Side-chain swaps in a minibinder against a transcriptional regulator

The target is a transcriptional regulator, or one domain of it: MQYSHSDAELIKQPIGYWSWAAYKAVVTRTRTALAGIGTTQPQWWVLAQVARAESAKTREEVSRLLRNYLDTGPEAMEAEIDATITQGWITKDAEGRLGLTPEGRAFYDKAAALQDELWAERHAGISDEEYLTTLKVLQRFIHNTGGRAWHH

The starting 76-residue minibinder is: SSNYFDEEALRGKSFEEMVEIQIKWAEELIEELEKELKEAKEAGDKRKEYQAQFALKEAQRDLVLLKMWLEEYRNR

Predicted starting complex, target first:
């Protein structure tokens, strides 16, 4: 692998840019791959919330949880949930609880396998030690810049 | 869609040149998304309208961030 710039140049570059660049590259690759199998990242998160739930969640519970993790408004989140129902992946019972259909289970398994492939792809050539060091350095930056202070 | 990390296009560029190219790509993407949003509204396609609006807000945020990091780098 060849890096974008020399060590002398890289050390002067802002961490914010490279943090954004890494995030953007991963998200772009993930969204493209999911689109290739006929879904979206928000729909994947809906499927995962329903598939992984220890006990069935209501639509409202799923929507509330996902709004906290996605940069989307409430109307946008409702549209993504509607899409999973229209596609025949998710049903709602008489109590408003969401569950996977057999088709939804099969699609969830396919999408989960794709996510595993993407994880392996982006970790290629990166040791566990390098990955761990990178995450710890990022956490130190967060600490040093007041991530604990929650200045909202 | 635009690839902010097209290695061939960015090879040999300084940090400033790389970010300037990415700013141009973000501006081009914003123009494309504004057109898609207008077309979705005219067609009454609510799903496409929502998708274009979300992507547009994201591209606009990316543009702001790229400009901020370029300015910060230049003024150190």
């Amino acid at each position: 692998m060849q890096y974008s710039h020399s060590d002398a140049e890289l050390i002067k570059q802002p961490i914010g840019y490279w943090s954004w660049a890494a995030y953007k590259a991963v998200v772009t690759r993930t969204r493209t791959a999911l689109a290739g199998i006929g879904t979206t990242q928000p729909q994947w998160w809906v499927l995962a919330q329903v598939a992984r739930a220890e006990s069935a969640k209501t639509r409202e519970e799923v929507s509330r949880l996902l709004r906290n993790y996605l940069d989307t408004g409430p109307e946008a989140m409702e549209a993504e949930i509607d899409a999973t129902i229209t596609q025949g992946w998710i049903t709602k019972d008489a109590e408003g609880r969401l569950g996977l259909t057999p088709e939804g289970r099969a699609f969830y398994d396919k999408a989960a396998a794709l996510q595993d492939e993407l994880w392996a792809e982006r970790h290629a050539g990166i040791s566990d030690e390098e990955y761990l060091t990178t995450l710890k350095v990022l956490q130190r930056f967060i600490h040093n810049t007041g991530g604990r202070a929650w200045h909202h | 869609s635009s690839n902010y990390f097209d290695e061939e296009a960015l090879r040999g560029k300084s940090f400033e040149e790389m970010v300037e190219i990415q700013i141009k790509w973000a501006e081009e993407l914003i123009e494309e998304l504004e057109k898609e949003l207008k077309e979705a509204k005219e067609a009454g396609d609510k799903r496409k309208e929502y998708q274009a609006q979300f992507a547009l807000k994201e591209a606009q945020r990316d543009l702001v961030l790229l400009k901020m990091w370029l300015e910060e780098y230049r003024n150190r």

Every structure and outcome here is computed, so the verdicts reflect predictions rather than measured affinities.

Problem: Taking the starting design as the parent sequence, what does R61Y do in the binder's second helix?

Solution: The mutant is about level in the prediction, and the parent sequence stays. R61 forms a salt bridge with target D71, while tyrosine makes no lasting contact, so that charge pair appears dispensable.

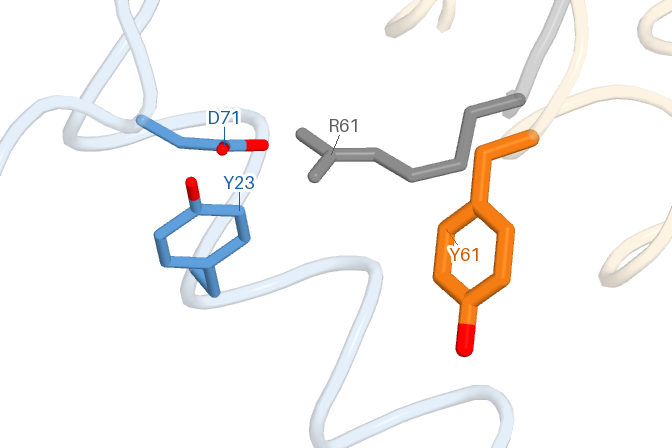
R61Y beside target Y23 and D71, with the old side chain gray, the new one orange and the target's residues blue. The close-ups each come from a single predicted structure, whose polar contacts are dashed; some don't hold up in repeat predictions, and the text doesn't count them.

Problem: How does Y4Q, in the binder's N-terminal loop, fare?

Solution: It is a far poorer predicted binder. Y4 rests against target W20 and K24, and with glutamine the calculation finds no reliable binding arrangement. A flexible amide probably cannot replace a flat ring against tryptophan and the hydrocarbon stem of lysine.

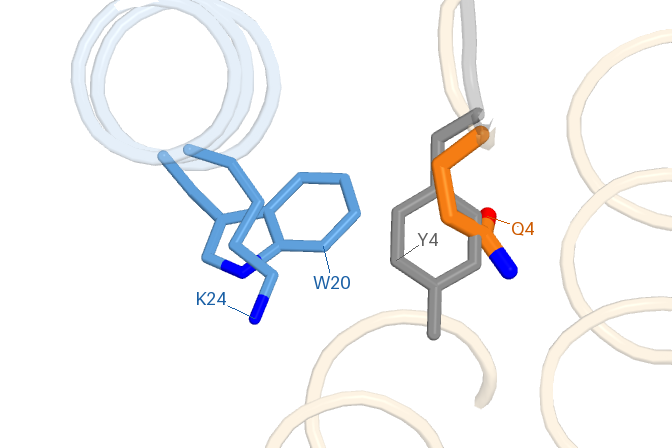
Y4Q with target W20 and K24.

Problem: What follows from K13T, in the loop before the binder's first helix?

Solution: The calculation strongly disfavors it and cannot place the mutant with confidence. K13 hydrogen-bonds to target H5 through the backbone, so the contacts do not explain why its side chain matters. Branched threonine may alter the loop's shape.

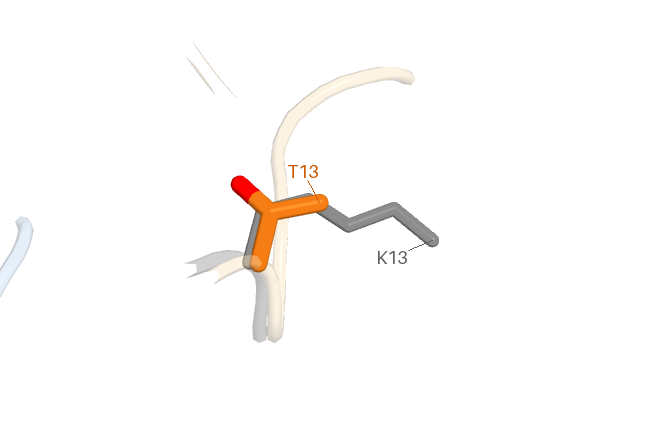
K13T, with the mutant laid onto the parent sequence's pose and no target residue near enough to draw.

Problem: What happens when Y4A puts a small nonpolar side chain in the N-terminal loop?

Solution: The mutant comes out far behind in the prediction, with no dependable pose. A methyl group presumably covers too little of target W20 and K24. Together with Y4Q, this suggests a need for the ring.

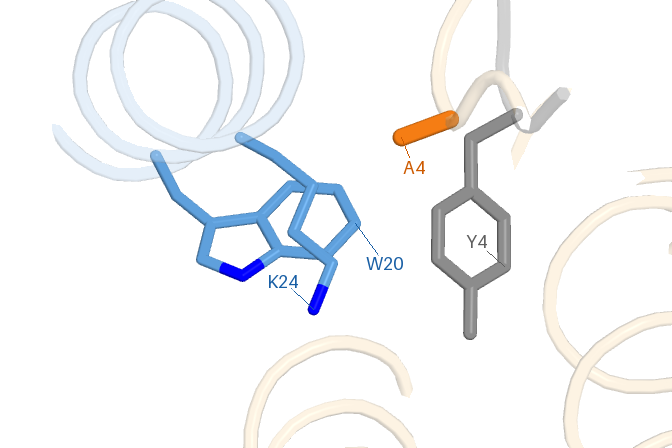
Y4A with target W20 and K24.

Problem: How does Y4F/W69F, changing aromatics in the binder's loop and second helix, compare?

Solution: It is a better predicted binder and becomes the parent sequence. F4 keeps the packing on target W20 and K24, and F69 lies against target G16, Y17 and W20 as tryptophan did. Binder E72 also gains contact with target P14. Phenylalanine may suit these largely nonpolar surfaces, but neither swap can be credited alone.

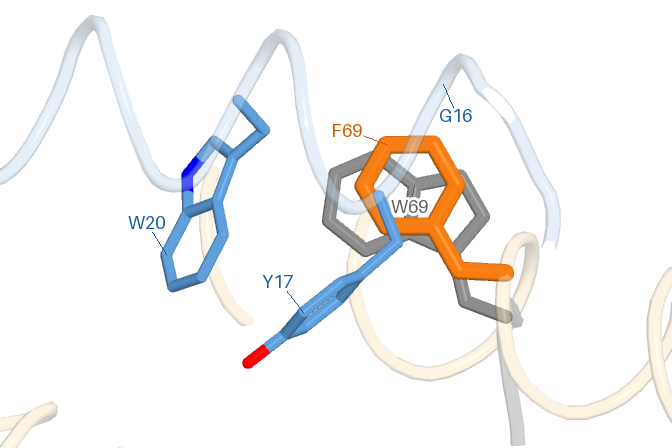
W69F with target G16, Y17 and W20.

Problem: What is the effect of D62I, midway along the second helix?

Solution: It is heavily disfavored by the calculation, which yields no trustworthy complex. Binder D62 touches target W20 and K24, hydrogen-bonding to the first and forming a salt bridge with the second. Isoleucine can make neither polar interaction, a likely cause.

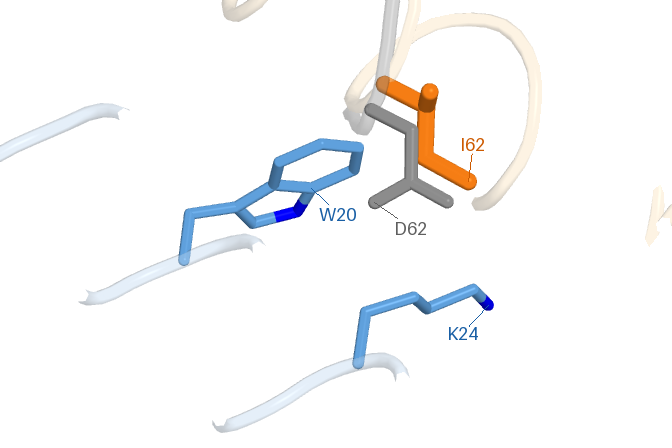
D62I with target W20 and K24.

Problem: Does the conservative swap R47K, early in the second helix, matter?

Solution: Yes, the mutant is a poorer predicted binder. R47 only grazes target A83, and lysine has no persistent contact. So small a loss hardly explains the result, though keeping the positive charge is evidently insufficient.

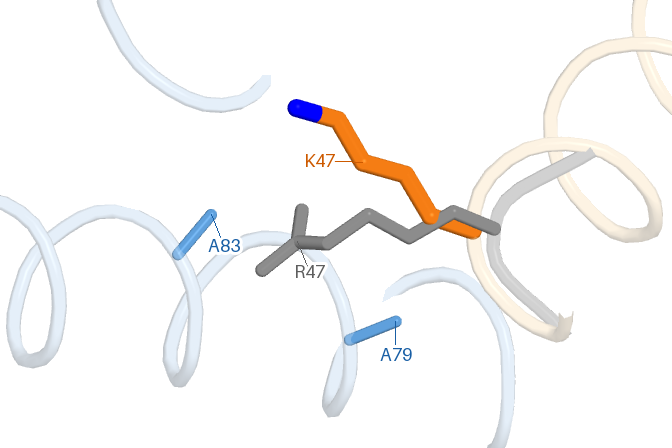
R47K with target A79 and A83.

Problem: How does V19Y/Y50W/L66Y/F69T, spread over both binder helices, fare?

Solution: It falls far behind in the prediction and has no convincing pose. In the parent sequence, V19, L66 and F69 all meet target Y17, the latter two also meet target W20, and Y50 rests on target A76. Larger rings may crowd the interface while threonine leaves a gap, but no single swap can be blamed.

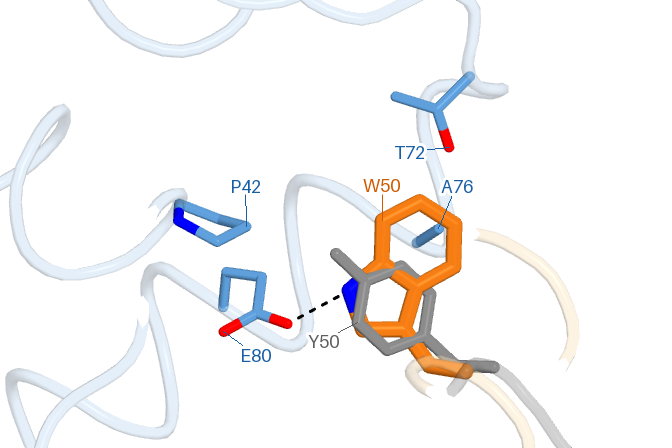
Y50W with target P42, T72, A76 and E80.

Problem: What does F4Y/S14D do, with both swaps ahead of the first helix?

Solution: The calculation disfavors it by a wide margin. Y4 still packs against target W20 and K24, and D14 brushes target H5 as serine did. Elsewhere, binder F15 loses its backbone hydrogen bond to target H5, and binder E72 leaves target P14. A subtle shift of the binder is plausible, though either swap could be responsible.

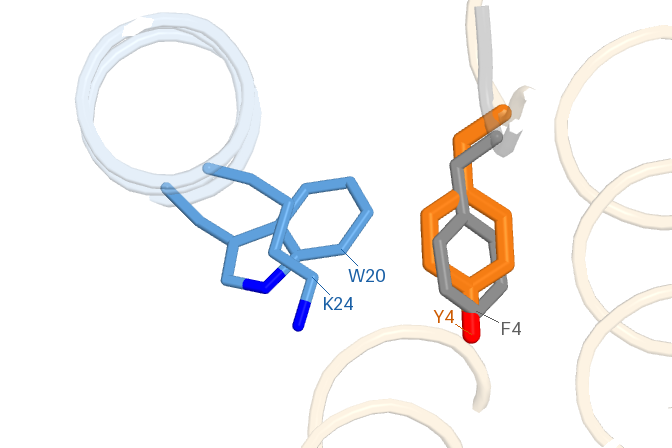
F4Y with target W20 and K24.

Problem: How does F54Y/E72D, within the second helix, compare?

Solution: This mutant is a much poorer predicted binder. F54 contacts target T72, whereas tyrosine meets target L70. The shorter D72 gives up E72's contact with target P14, and binder Y73 loses target Q13. The helix end may be less well seated, but the swaps' effects cannot be separated.

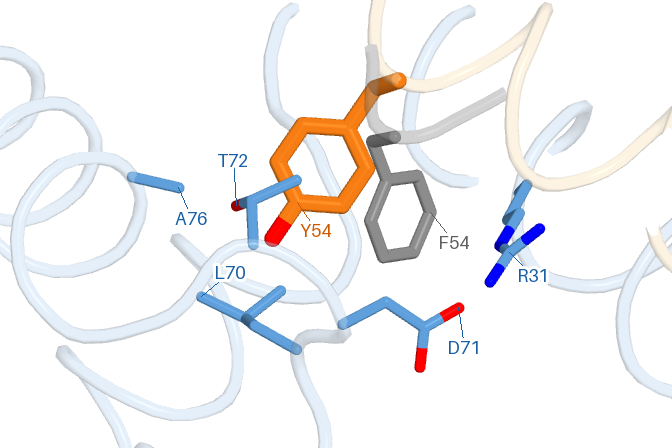
F54Y with target R31, L70, D71, T72 and A76.

Problem: What comes of pairing the loop swap with a second-helix swap in F4Y/L66N?

Solution: The mutant comes out behind in the prediction. Y4 keeps the contacts of F4, but N66 touches only target W20, where leucine also reached target Y17. A polar amide probably suits this aromatic patch less well, although F4Y may contribute.

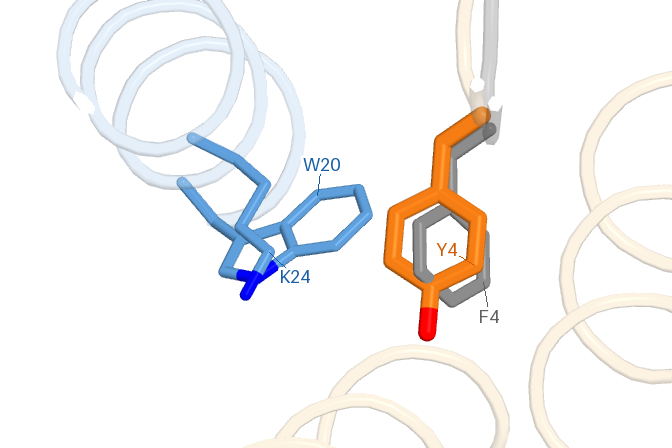
F4Y with target W20 and K24.

Problem: What happens with E58F in the second helix?

Solution: The calculation is strongly against it. E58's salt bridge with target R31 gives way to glancing contacts with target Y23 and R31, and binder F15 loses its backbone hydrogen bond to target H5. The ring seems to offer too little packing to repay the lost charge pair.

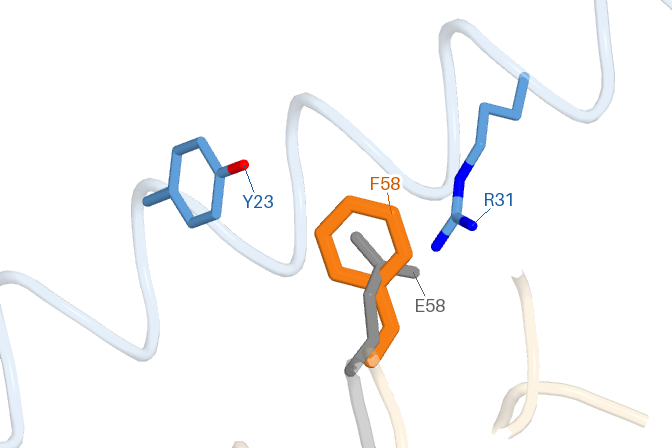
E58F with target Y23 and R31.

Problem: How does Q22F/Y50V, with a swap in each helix, fare?

Solution: It is a far poorer predicted binder, and its placement is uncertain. Binder Q22 touches and hydrogen-bonds to target Y17, while binder Y50 covers target A76. Phenylalanine cannot make that bond and valine has less reach, so either or both could account for the drop.

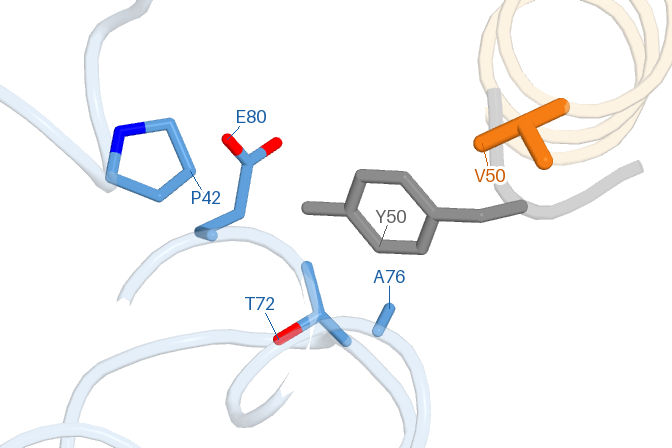
Y50V with target P42, T72, A76 and E80.

Problem: What does R47Y do early in the second helix?

Solution: It comes out ahead in the prediction and is the new parent sequence. Where arginine merely skimmed target A83, tyrosine packs against target A79 and E80 and hydrogen-bonds to target Q43 and E80. A ring with a polar tip seems to engage this patch more fully than arginine or lysine.

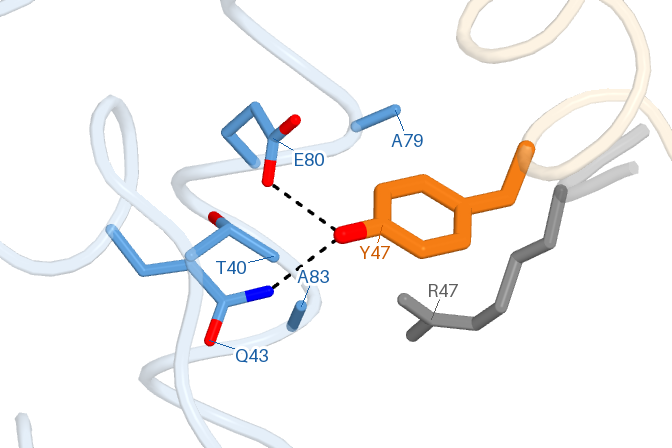
R47Y with target T40, Q43, A79, E80 and A83.

Problem: What is the effect of D62N, which turns an acid in the second helix into its amide?

Solution: The mutant trails far behind in the prediction. N62 retains the hydrogen bond to target W20 and the packing on W20 and K24, but loses the salt bridge to K24. Binder L66 also parts from target Y17. Since asparagine nearly matches aspartate in shape, this result and D62I point to the negative charge as important.

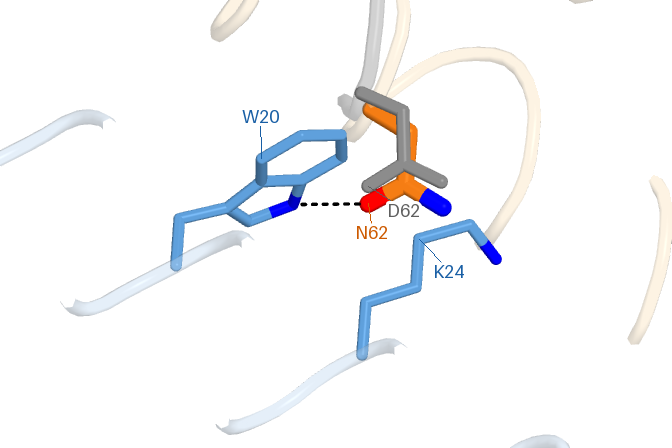
D62N with target W20 and K24.

Problem: How does R11K/I21L/Y47L/A52V, spanning the N-terminal loop and both helices, compare?

Solution: It is favored by the calculation and replaces the parent sequence. L47 keeps the packing on target A79 and E80 without tyrosine's hydrogen bonds, and binder positions 11, 21 and 52 make no stable target contact before or after. Binder Y50 gains target A79, binder Q51 hydrogen-bonds to target E80, and binder E58 regains a salt bridge to target K24 seen in the starting design. The second helix may sit more snugly, but no individual swap earns the credit.

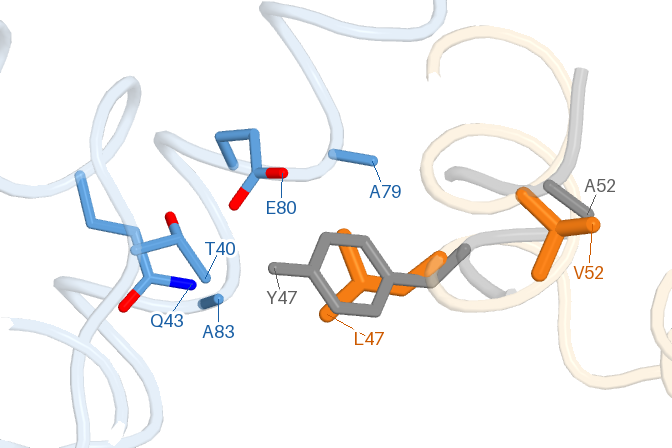
Y47L and A52V with target T40, Q43, A79, E80 and A83.

This last mutant is the best overall, a far better predicted binder than the start, with a confidently modelled interface. It carries Y4F/R11K/I21L/R47L/A52V/W69F: SSNFFDEEALKGKSFEEMVELQIKWAEELIEELEKELKEAKEAGDKLKEYQVQFALKEAQRDLVLLKMFLEEYRNR

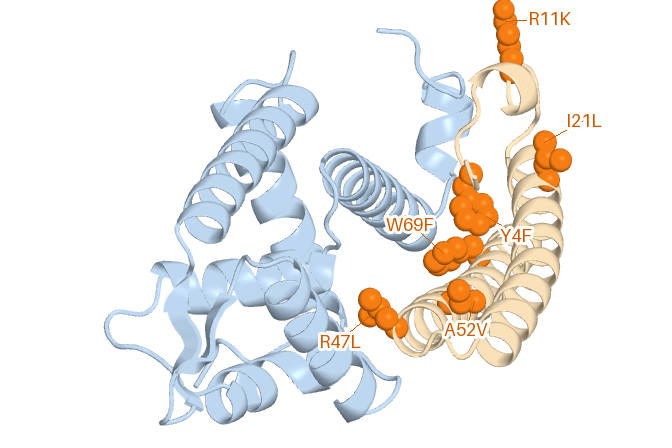
The whole final complex, with the target pale blue, the binder pale orange and side chains that differ from the start as orange spheres.

The predictions favor a binder that covers target Y17, W20 and K24 with nonpolar side chains. Binder position 4 appears to need an aromatic ring, and the best design surrounds this patch with F4, F5, F15, M18, V19, L66 and F69, plus a hydrogen bond from Q22. They also favor acids at binder positions 62 and 58, facing target K24 and R31, whereas binder R61's pairing with target D71 seems optional.

Near target A79 and E80, the calculation prefers a packing side chain at binder position 47, either tyrosine or, alongside other swaps, leucine, with binder Y50 and Q51 close by. It disfavors glutamine or alanine at binder position 4, threonine at 13, lysine at 47, phenylalanine at 58 and uncharged replacements at 62. Swaps at 14, 19, 22, 50, 54, 66 and 72, and threonine at 69, fall behind only in combinations, so the case against each is less certain.